Substitutions in a nanobody designed against NADH:ubiquinone oxidoreductase

The target was NADH:ubiquinone oxidoreductase from Chloroflexota, or possibly one domain of it: MSRRQAPKVFRVNAGSCGACDVEIEAAVAAGGLAWAASPADADALLLTGPITPGVRPAVDALLAEVGEQVPLIAIGRCAIDGHPYGQGGLAERPEIDALLKLDGSPPSPSEIAKAVRAALAERRRETR

The starting binder was this nanobody, numbered sequentially rather than by an antibody scheme: EVQLVESGGGLVQAGGSLRLSCVASGIITDYTLLAWYRQPPGNERDWVATIYRRSTYYADSVKGRFTVSRDNAKNTLYLQMNSLEPEDTATYYCWDFFRNIWGQGTLVTVSS

All structures and binding effects described here were computationally predicted, not measured.

Next to the starting design, which served as the parent sequence, the Leu33Met variant was predicted to bind the target worse. In the binder's CDR1 loop, Leu33 had packed against Ala58 and Leu62 on a target helix, whereas the methionine variant could not be placed reliably. Methionine is also nonpolar, but its longer, more flexible chain may have fitted this surface less neatly.

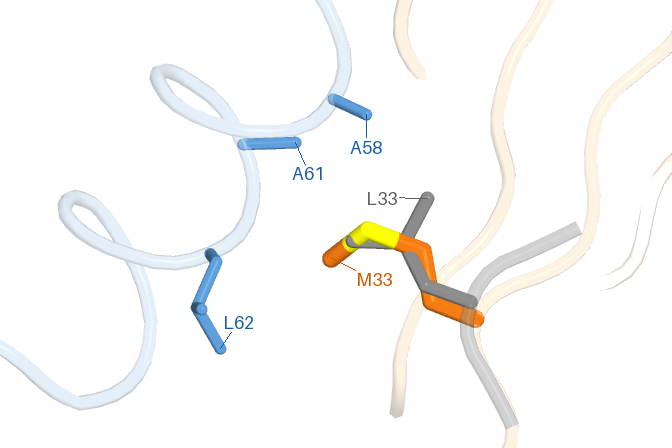
Leu33Met is shown near target Ala58, Ala61 and Leu62, with the old side chain gray, the new one orange and the target's residues blue. The close-ups each come from a single predicted structure, whose polar contacts are dashed; a bond that most other predictions lack is treated as absent in the text.

The Phe97Leu variant's predicted grip on the target was looser than before. Phe97, in CDR3, had touched both Val12 on a target strand and Ala58 on the helix. With leucine, the binder's position became uncertain, perhaps because the smaller side chain could not span the two as a broad ring did.

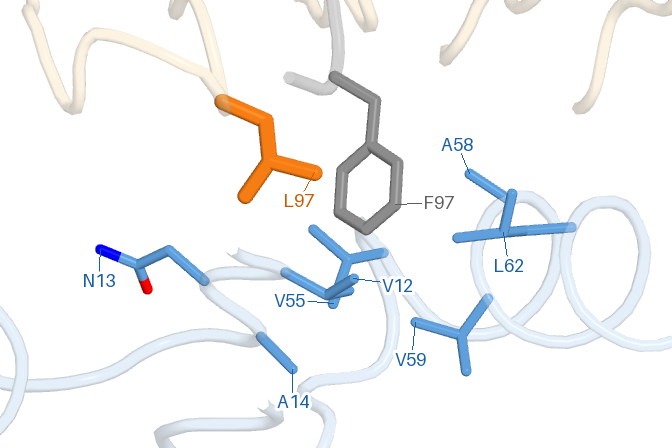
Phe97Leu is shown with target Val12, Ala58 and nearby residues.

Modelling Leu33Asp suggested poorer binding, and no dependable complex emerged. Aspartate branches much as leucine does but carries a negative charge. Burying it against target Ala58 and Leu62 would strip away water without supplying a polar partner, a likely cost.

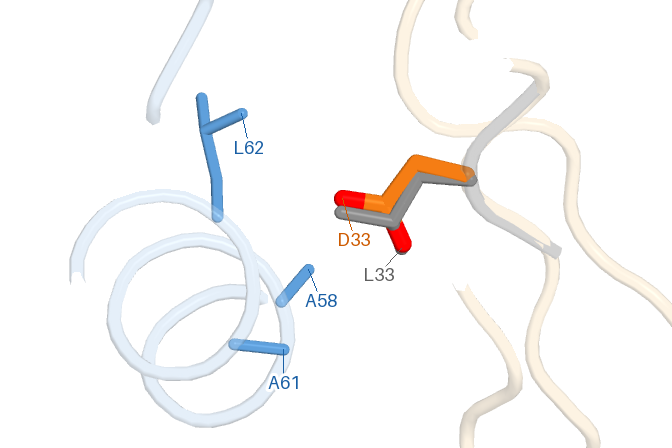
The Leu33Asp variant is laid onto the earlier design's pose beside target Ala58, Ala61 and Leu62.

The Phe98Leu variant was expected to leave the binder less able to bind. The CDR3 ring of Phe98 had rested against the target's Phe10, Pro39 and Leu62, and without it the docking was doubtful. Aromatic rings pack well against proline and other aromatics, so leucine probably kept the nonpolar character while losing useful surface.

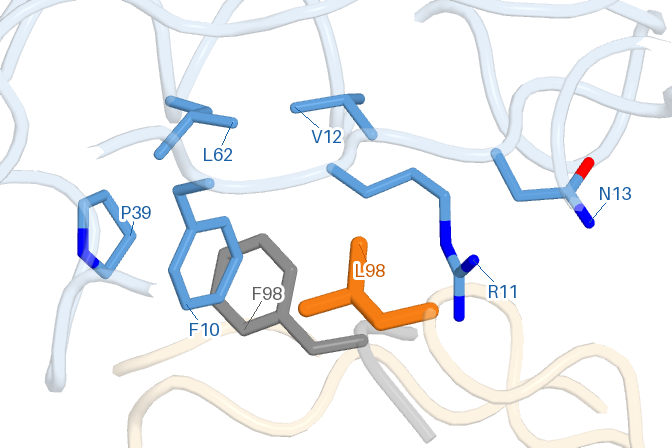
Phe98Leu is shown among target residues including Phe10, Pro39 and Leu62.

For Leu33Ile, the computed binding verdict was unfavorable. Isoleucine has the same atoms as leucine but branches closer to the backbone, and even this change left no trustworthy arrangement of the two proteins. The original contact with target Ala58 and Leu62 seemed to depend on shape as well as hydrophobicity.

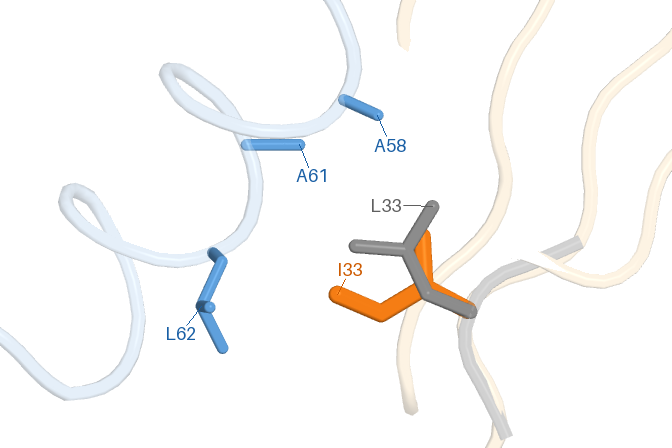
The Leu33Ile variant is superimposed on the earlier design's pose near target Ala58, Ala61 and Leu62.

The binder was next changed by Tyr57Lys, and predicted binding was impaired. Tyr57, in CDR2, had packed on target Ala61 and hydrogen-bonded to target Glu65. Lysine could in principle pair with that glutamate, but the variant found no convincing binding position. A flexible charged chain was apparently a poor substitute for a ring that both packed and held a polar group in place.

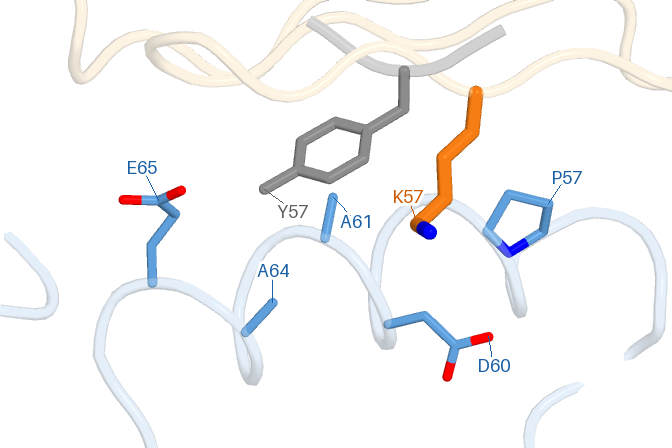
Tyr57Lys is shown with target Asp60, Ala61, Glu65 and their neighbors.

Compared with the parent sequence, Tyr57Gly was also predicted to bind worse, with the binder's placement unresolved. Glycine removed the side chain that had covered target Ala61 and bonded to Glu65. It also makes a backbone more flexible, so either lost contacts or a looser CDR2 could have contributed.

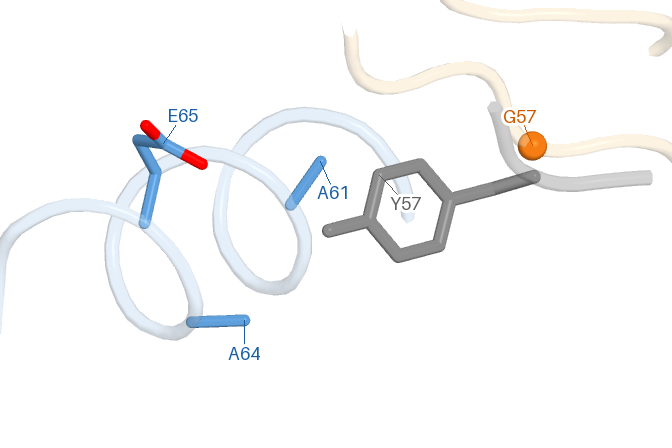
Tyr57Gly is shown opposite target Ala61, Ala64 and Glu65.

The Leu33Asn variant's modelled hold on the target was weaker than the parent's, and its geometry was unreliable. Asparagine is neutral and close to leucine in size, but its amide needs hydrogen bonds that the side chains of target Ala58 and Leu62 cannot offer. Charge was therefore unlikely to be the whole problem with aspartate.

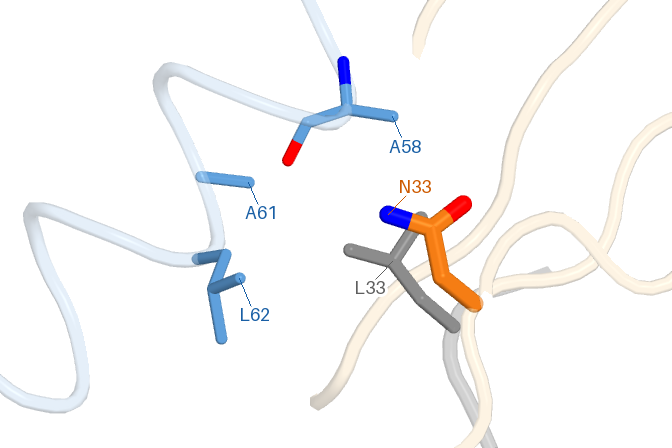
Leu33Asn is shown facing target Ala58, Ala61 and Leu62.

The prediction for Phe98Glu pointed to poorer binding. An acidic side chain replaced the ring that had met the target's Phe10, Pro39 and Leu62, and no credible complex resulted. Glutamate presumably supplied too little flat surface while bringing a charge to a nonpolar patch.

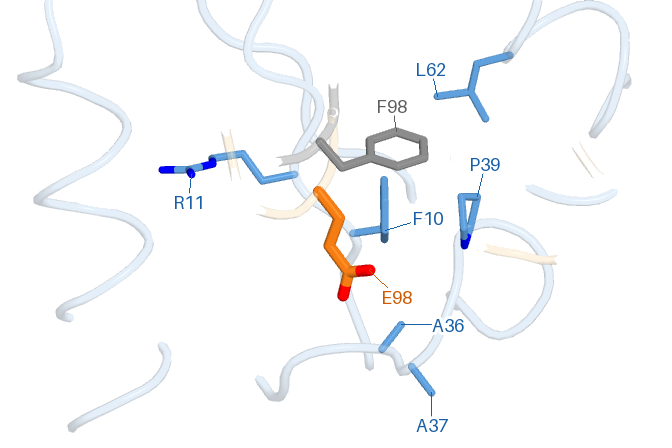
Phe98Glu is shown with target Phe10, Arg11, Pro39, Leu62 and adjacent residues.

Leu33Phe was predicted to make the binder less capable of binding. Leucine's packing on target Ala58 and Leu62 gave way to an uncertain orientation of the whole binder. More nonpolar bulk did not help here, possibly because a rigid ring was too large for the space against the helix.

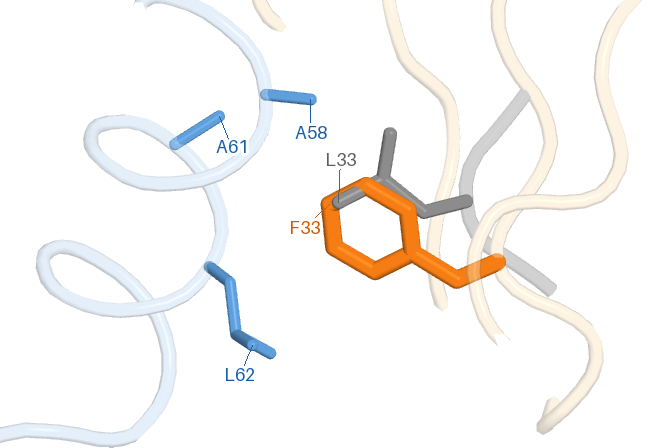
Phe at binder position 33, from Leu33Phe, is shown beside target Ala58, Ala61 and Leu62.

The modelled verdict on Phe98Thr was unfavorable, again without a well-defined complex. Threonine is short and partly polar, and probably could not reach across target Phe10, Pro39 and Leu62. Together with leucine and glutamate, it suggested that this site needed a large aromatic face.

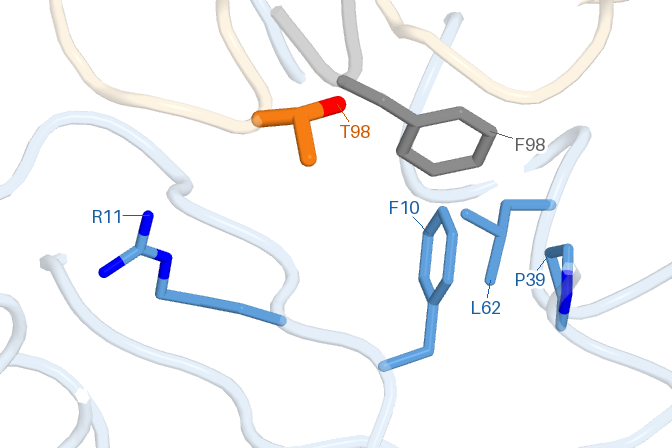
Phe98Thr is shown near target Phe10, Arg11, Pro39 and Leu62.

With Phe97Asp, the expected consequence for binding was impairment. The parent's ring had bridged target Val12 and Ala58, but the aspartate variant could not be docked with any assurance. Aspartate likely shared leucine's lack of reach and added the cost of a charge between nonpolar side chains.

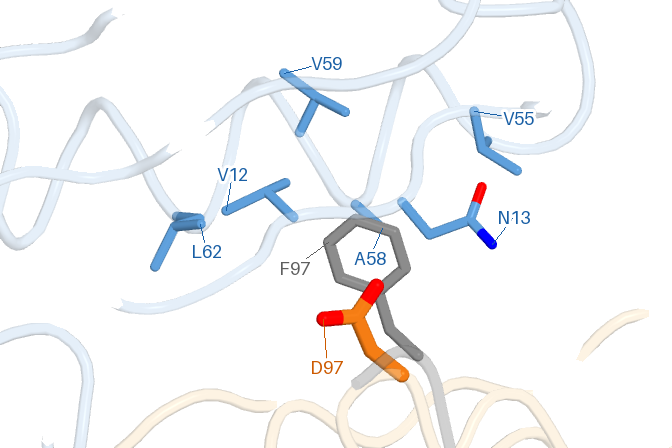
The Phe97Asp variant is overlaid on the earlier design's pose among target residues including Val12 and Ala58.

Next to the parent sequence, the Tyr31Trp variant was predicted to bind better. Tyr31, in CDR1, had packed only on Ser38 in a target loop. Tryptophan kept that contact and extended to the target's Pro39, Ala40 and Val66, while the binder's Arg53 began to pack against target Glu65. The larger double ring appeared to cover nonpolar surface that tyrosine had left unused. This variant became the parent sequence.

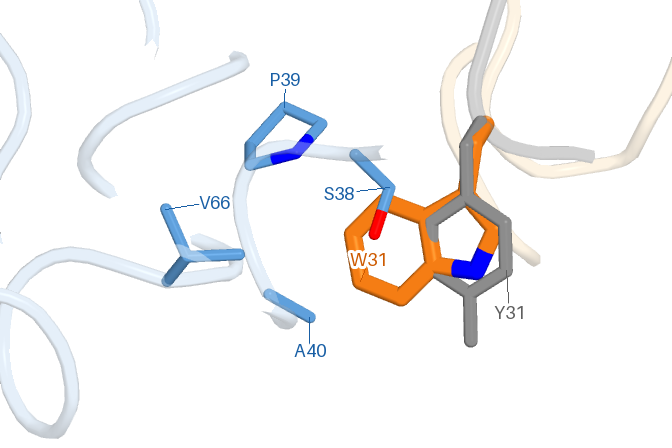
Tyr31Trp is shown with target Ser38, Pro39, Ala40 and Val66.

The Ser55Gly variant's computed grip was tighter than before. The binder's Ser55, in CDR2, had hydrogen-bonded to target Glu65, which glycine only grazed. However, the binder's Arg53 gained a hydrogen bond to the backbone of Glu65. Glycine may have let the loop settle into a better position, showing that losing a hydrogen bond need not harm an interface if its neighbors adjust. The parent sequence now carried Tyr31Trp/Ser55Gly.

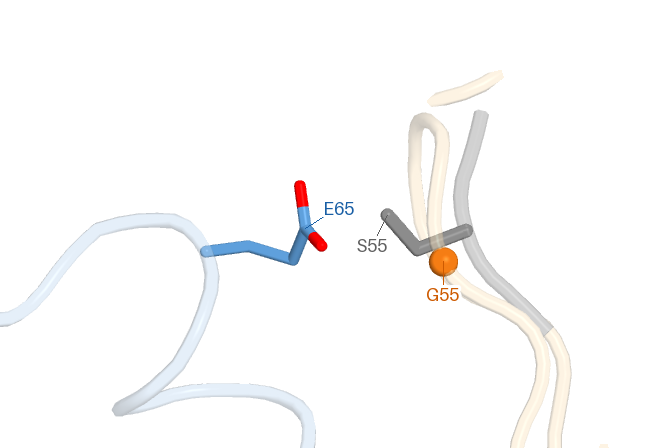
Ser55Gly is shown beside target Glu65.

Modelling Tyr52Arg suggested much poorer binding. Tyr52, in CDR2, had packed against target Leu62 and Glu65, and arginine left the binding mode undetermined. Although a salt bridge to Glu65 might have seemed possible, the position also faced nonpolar Leu62, where a long, charged side chain was probably hard to accommodate.

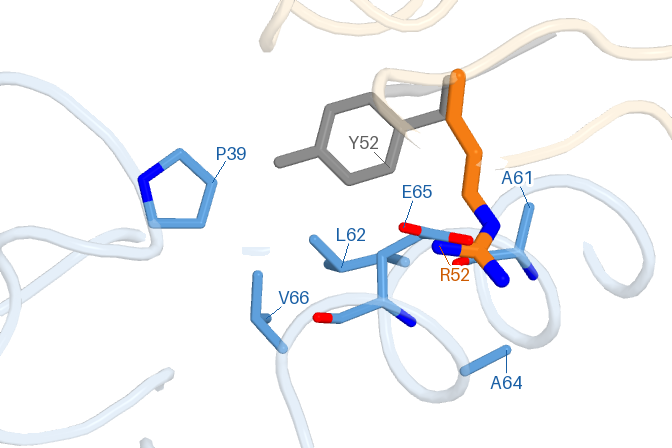
The Tyr52Arg variant is laid onto the earlier design's pose near target Leu62, Glu65 and surrounding residues.

The Leu33Val variant was expected to be far less able to bind, and it yielded no reliable model of the complex. Valine is shorter than leucine and, like isoleucine, branches next to the backbone, so it may have fallen short of target Ala58 and Leu62. Smaller, larger, reshaped and polar replacements had all fared worse, implying a close fit for leucine.

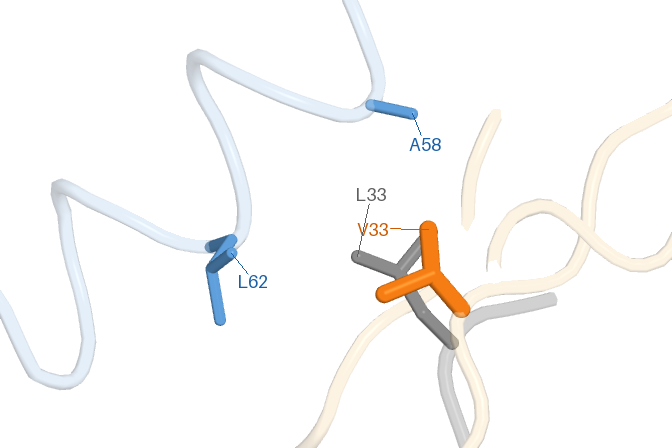
Leu33Val is shown opposite target Ala58 and Leu62.

For Trp95Ile, the predicted verdict was strongly unfavorable. Trp95, in CDR3, had lain against the target's Val55 and Ala58, and with isoleucine the binder had no clear seat on the target. Such small target side chains probably needed a broad ring to cover them, although one substitution could not separate the roles of size and aromaticity.

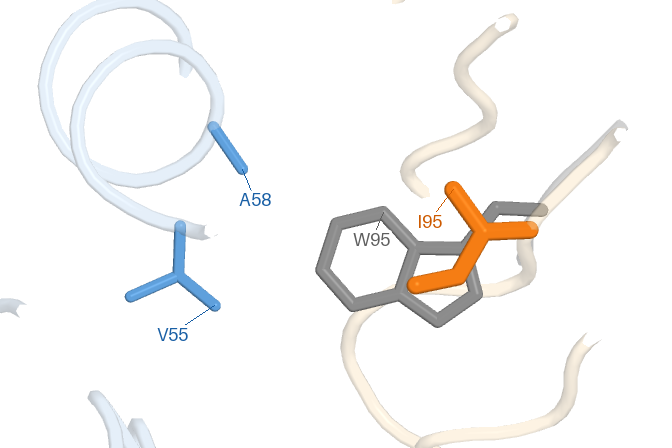
Trp95Ile is shown with target Val55 and Ala58.

The binder was then changed by Tyr57Asp, and a severe impairment of binding was predicted. In this parent sequence, Tyr57 packed on target Ala61 and Ala64 and still hydrogen-bonded to Glu65, whereas the variant's placement was in doubt. Like lysine and glycine, aspartate lacked the ring, and it may also have been repelled by the glutamate.

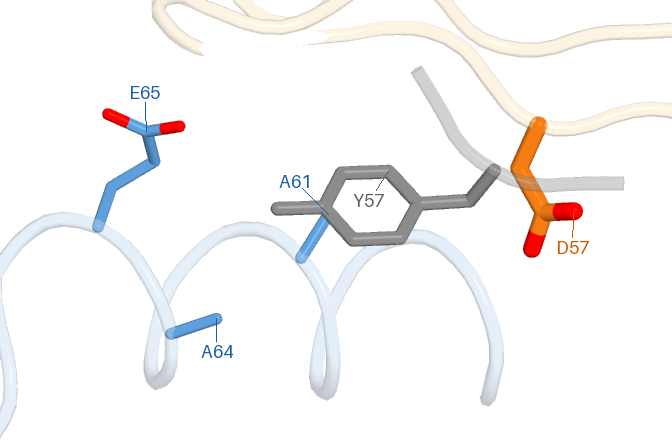
Tyr57Asp is shown near target Ala61, Ala64 and Glu65.

Against the parent sequence, the Tyr52Ile variant was predicted to bind far better. Isoleucine kept tyrosine's contacts with target Leu62 and Glu65 and added Ala61, while the binder's Trp31 gained packing on Glu65. A compact nonpolar side chain seemingly let the binder nestle against the helix more closely than tyrosine or arginine allowed. The substitution was carried forward.

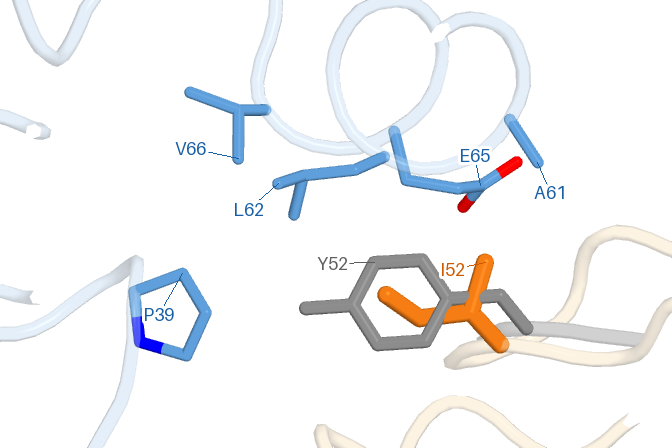
Tyr52Ile is shown with target Ala61, Leu62, Glu65 and nearby residues.

The best design overall was Tyr31Trp/Tyr52Ile/Ser55Gly, which had a confidently modelled interface and was predicted to bind far better than the starting design: EVQLVESGGGLVQAGGSLRLSCVASGIITDWTLLAWYRQPPGNERDWVATIIRRGTYYADSVKGRFTVSRDNAKNTLYLQMNSLEPEDTATYYCWDFFRNIWGQGTLVTVSS

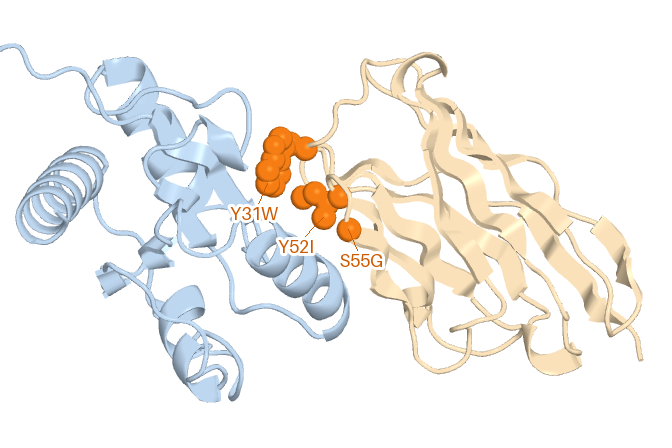
The whole final complex is shown with the target pale blue, the binder pale orange and the side chains that differ from the start as orange spheres.

Taken together, the predictions favored a binder that covered the target's largely nonpolar helical surface from Gly54 to Val66, along with the adjoining patch around Phe10, Val12 and Pro39. On the binder, they favored leucine at position 33 against Ala58 and Leu62, and large aromatics in CDR3: Trp95 over Val55 and Ala58, Phe97 across Val12, Asn13 and Ala58, and Phe98 against Phe10, Pro39 and Leu62. The binder's Tyr37 also hydrogen-bonded to the backbone of target Gly54, and its Trp47 and Thr50 packed on target Pro57 and Ala61 respectively, though none of these was varied.

Around target Glu65, the predictions favored a broad tryptophan at binder position 31, reaching Ser38 through Ala40 and Val66, and a compact isoleucine at 52. They also favored glycine at 55, with the binder's Arg53 bonding to the Glu65 backbone, and tyrosine at 57 for both packing and hydrogen bonding. They disfavored shrinking the rings at binder positions 57, 95, 97 and 98, replacing Leu33 even conservatively, and putting charged or polar groups on the nonpolar contacts, even where a salt bridge to Glu65 looked within reach.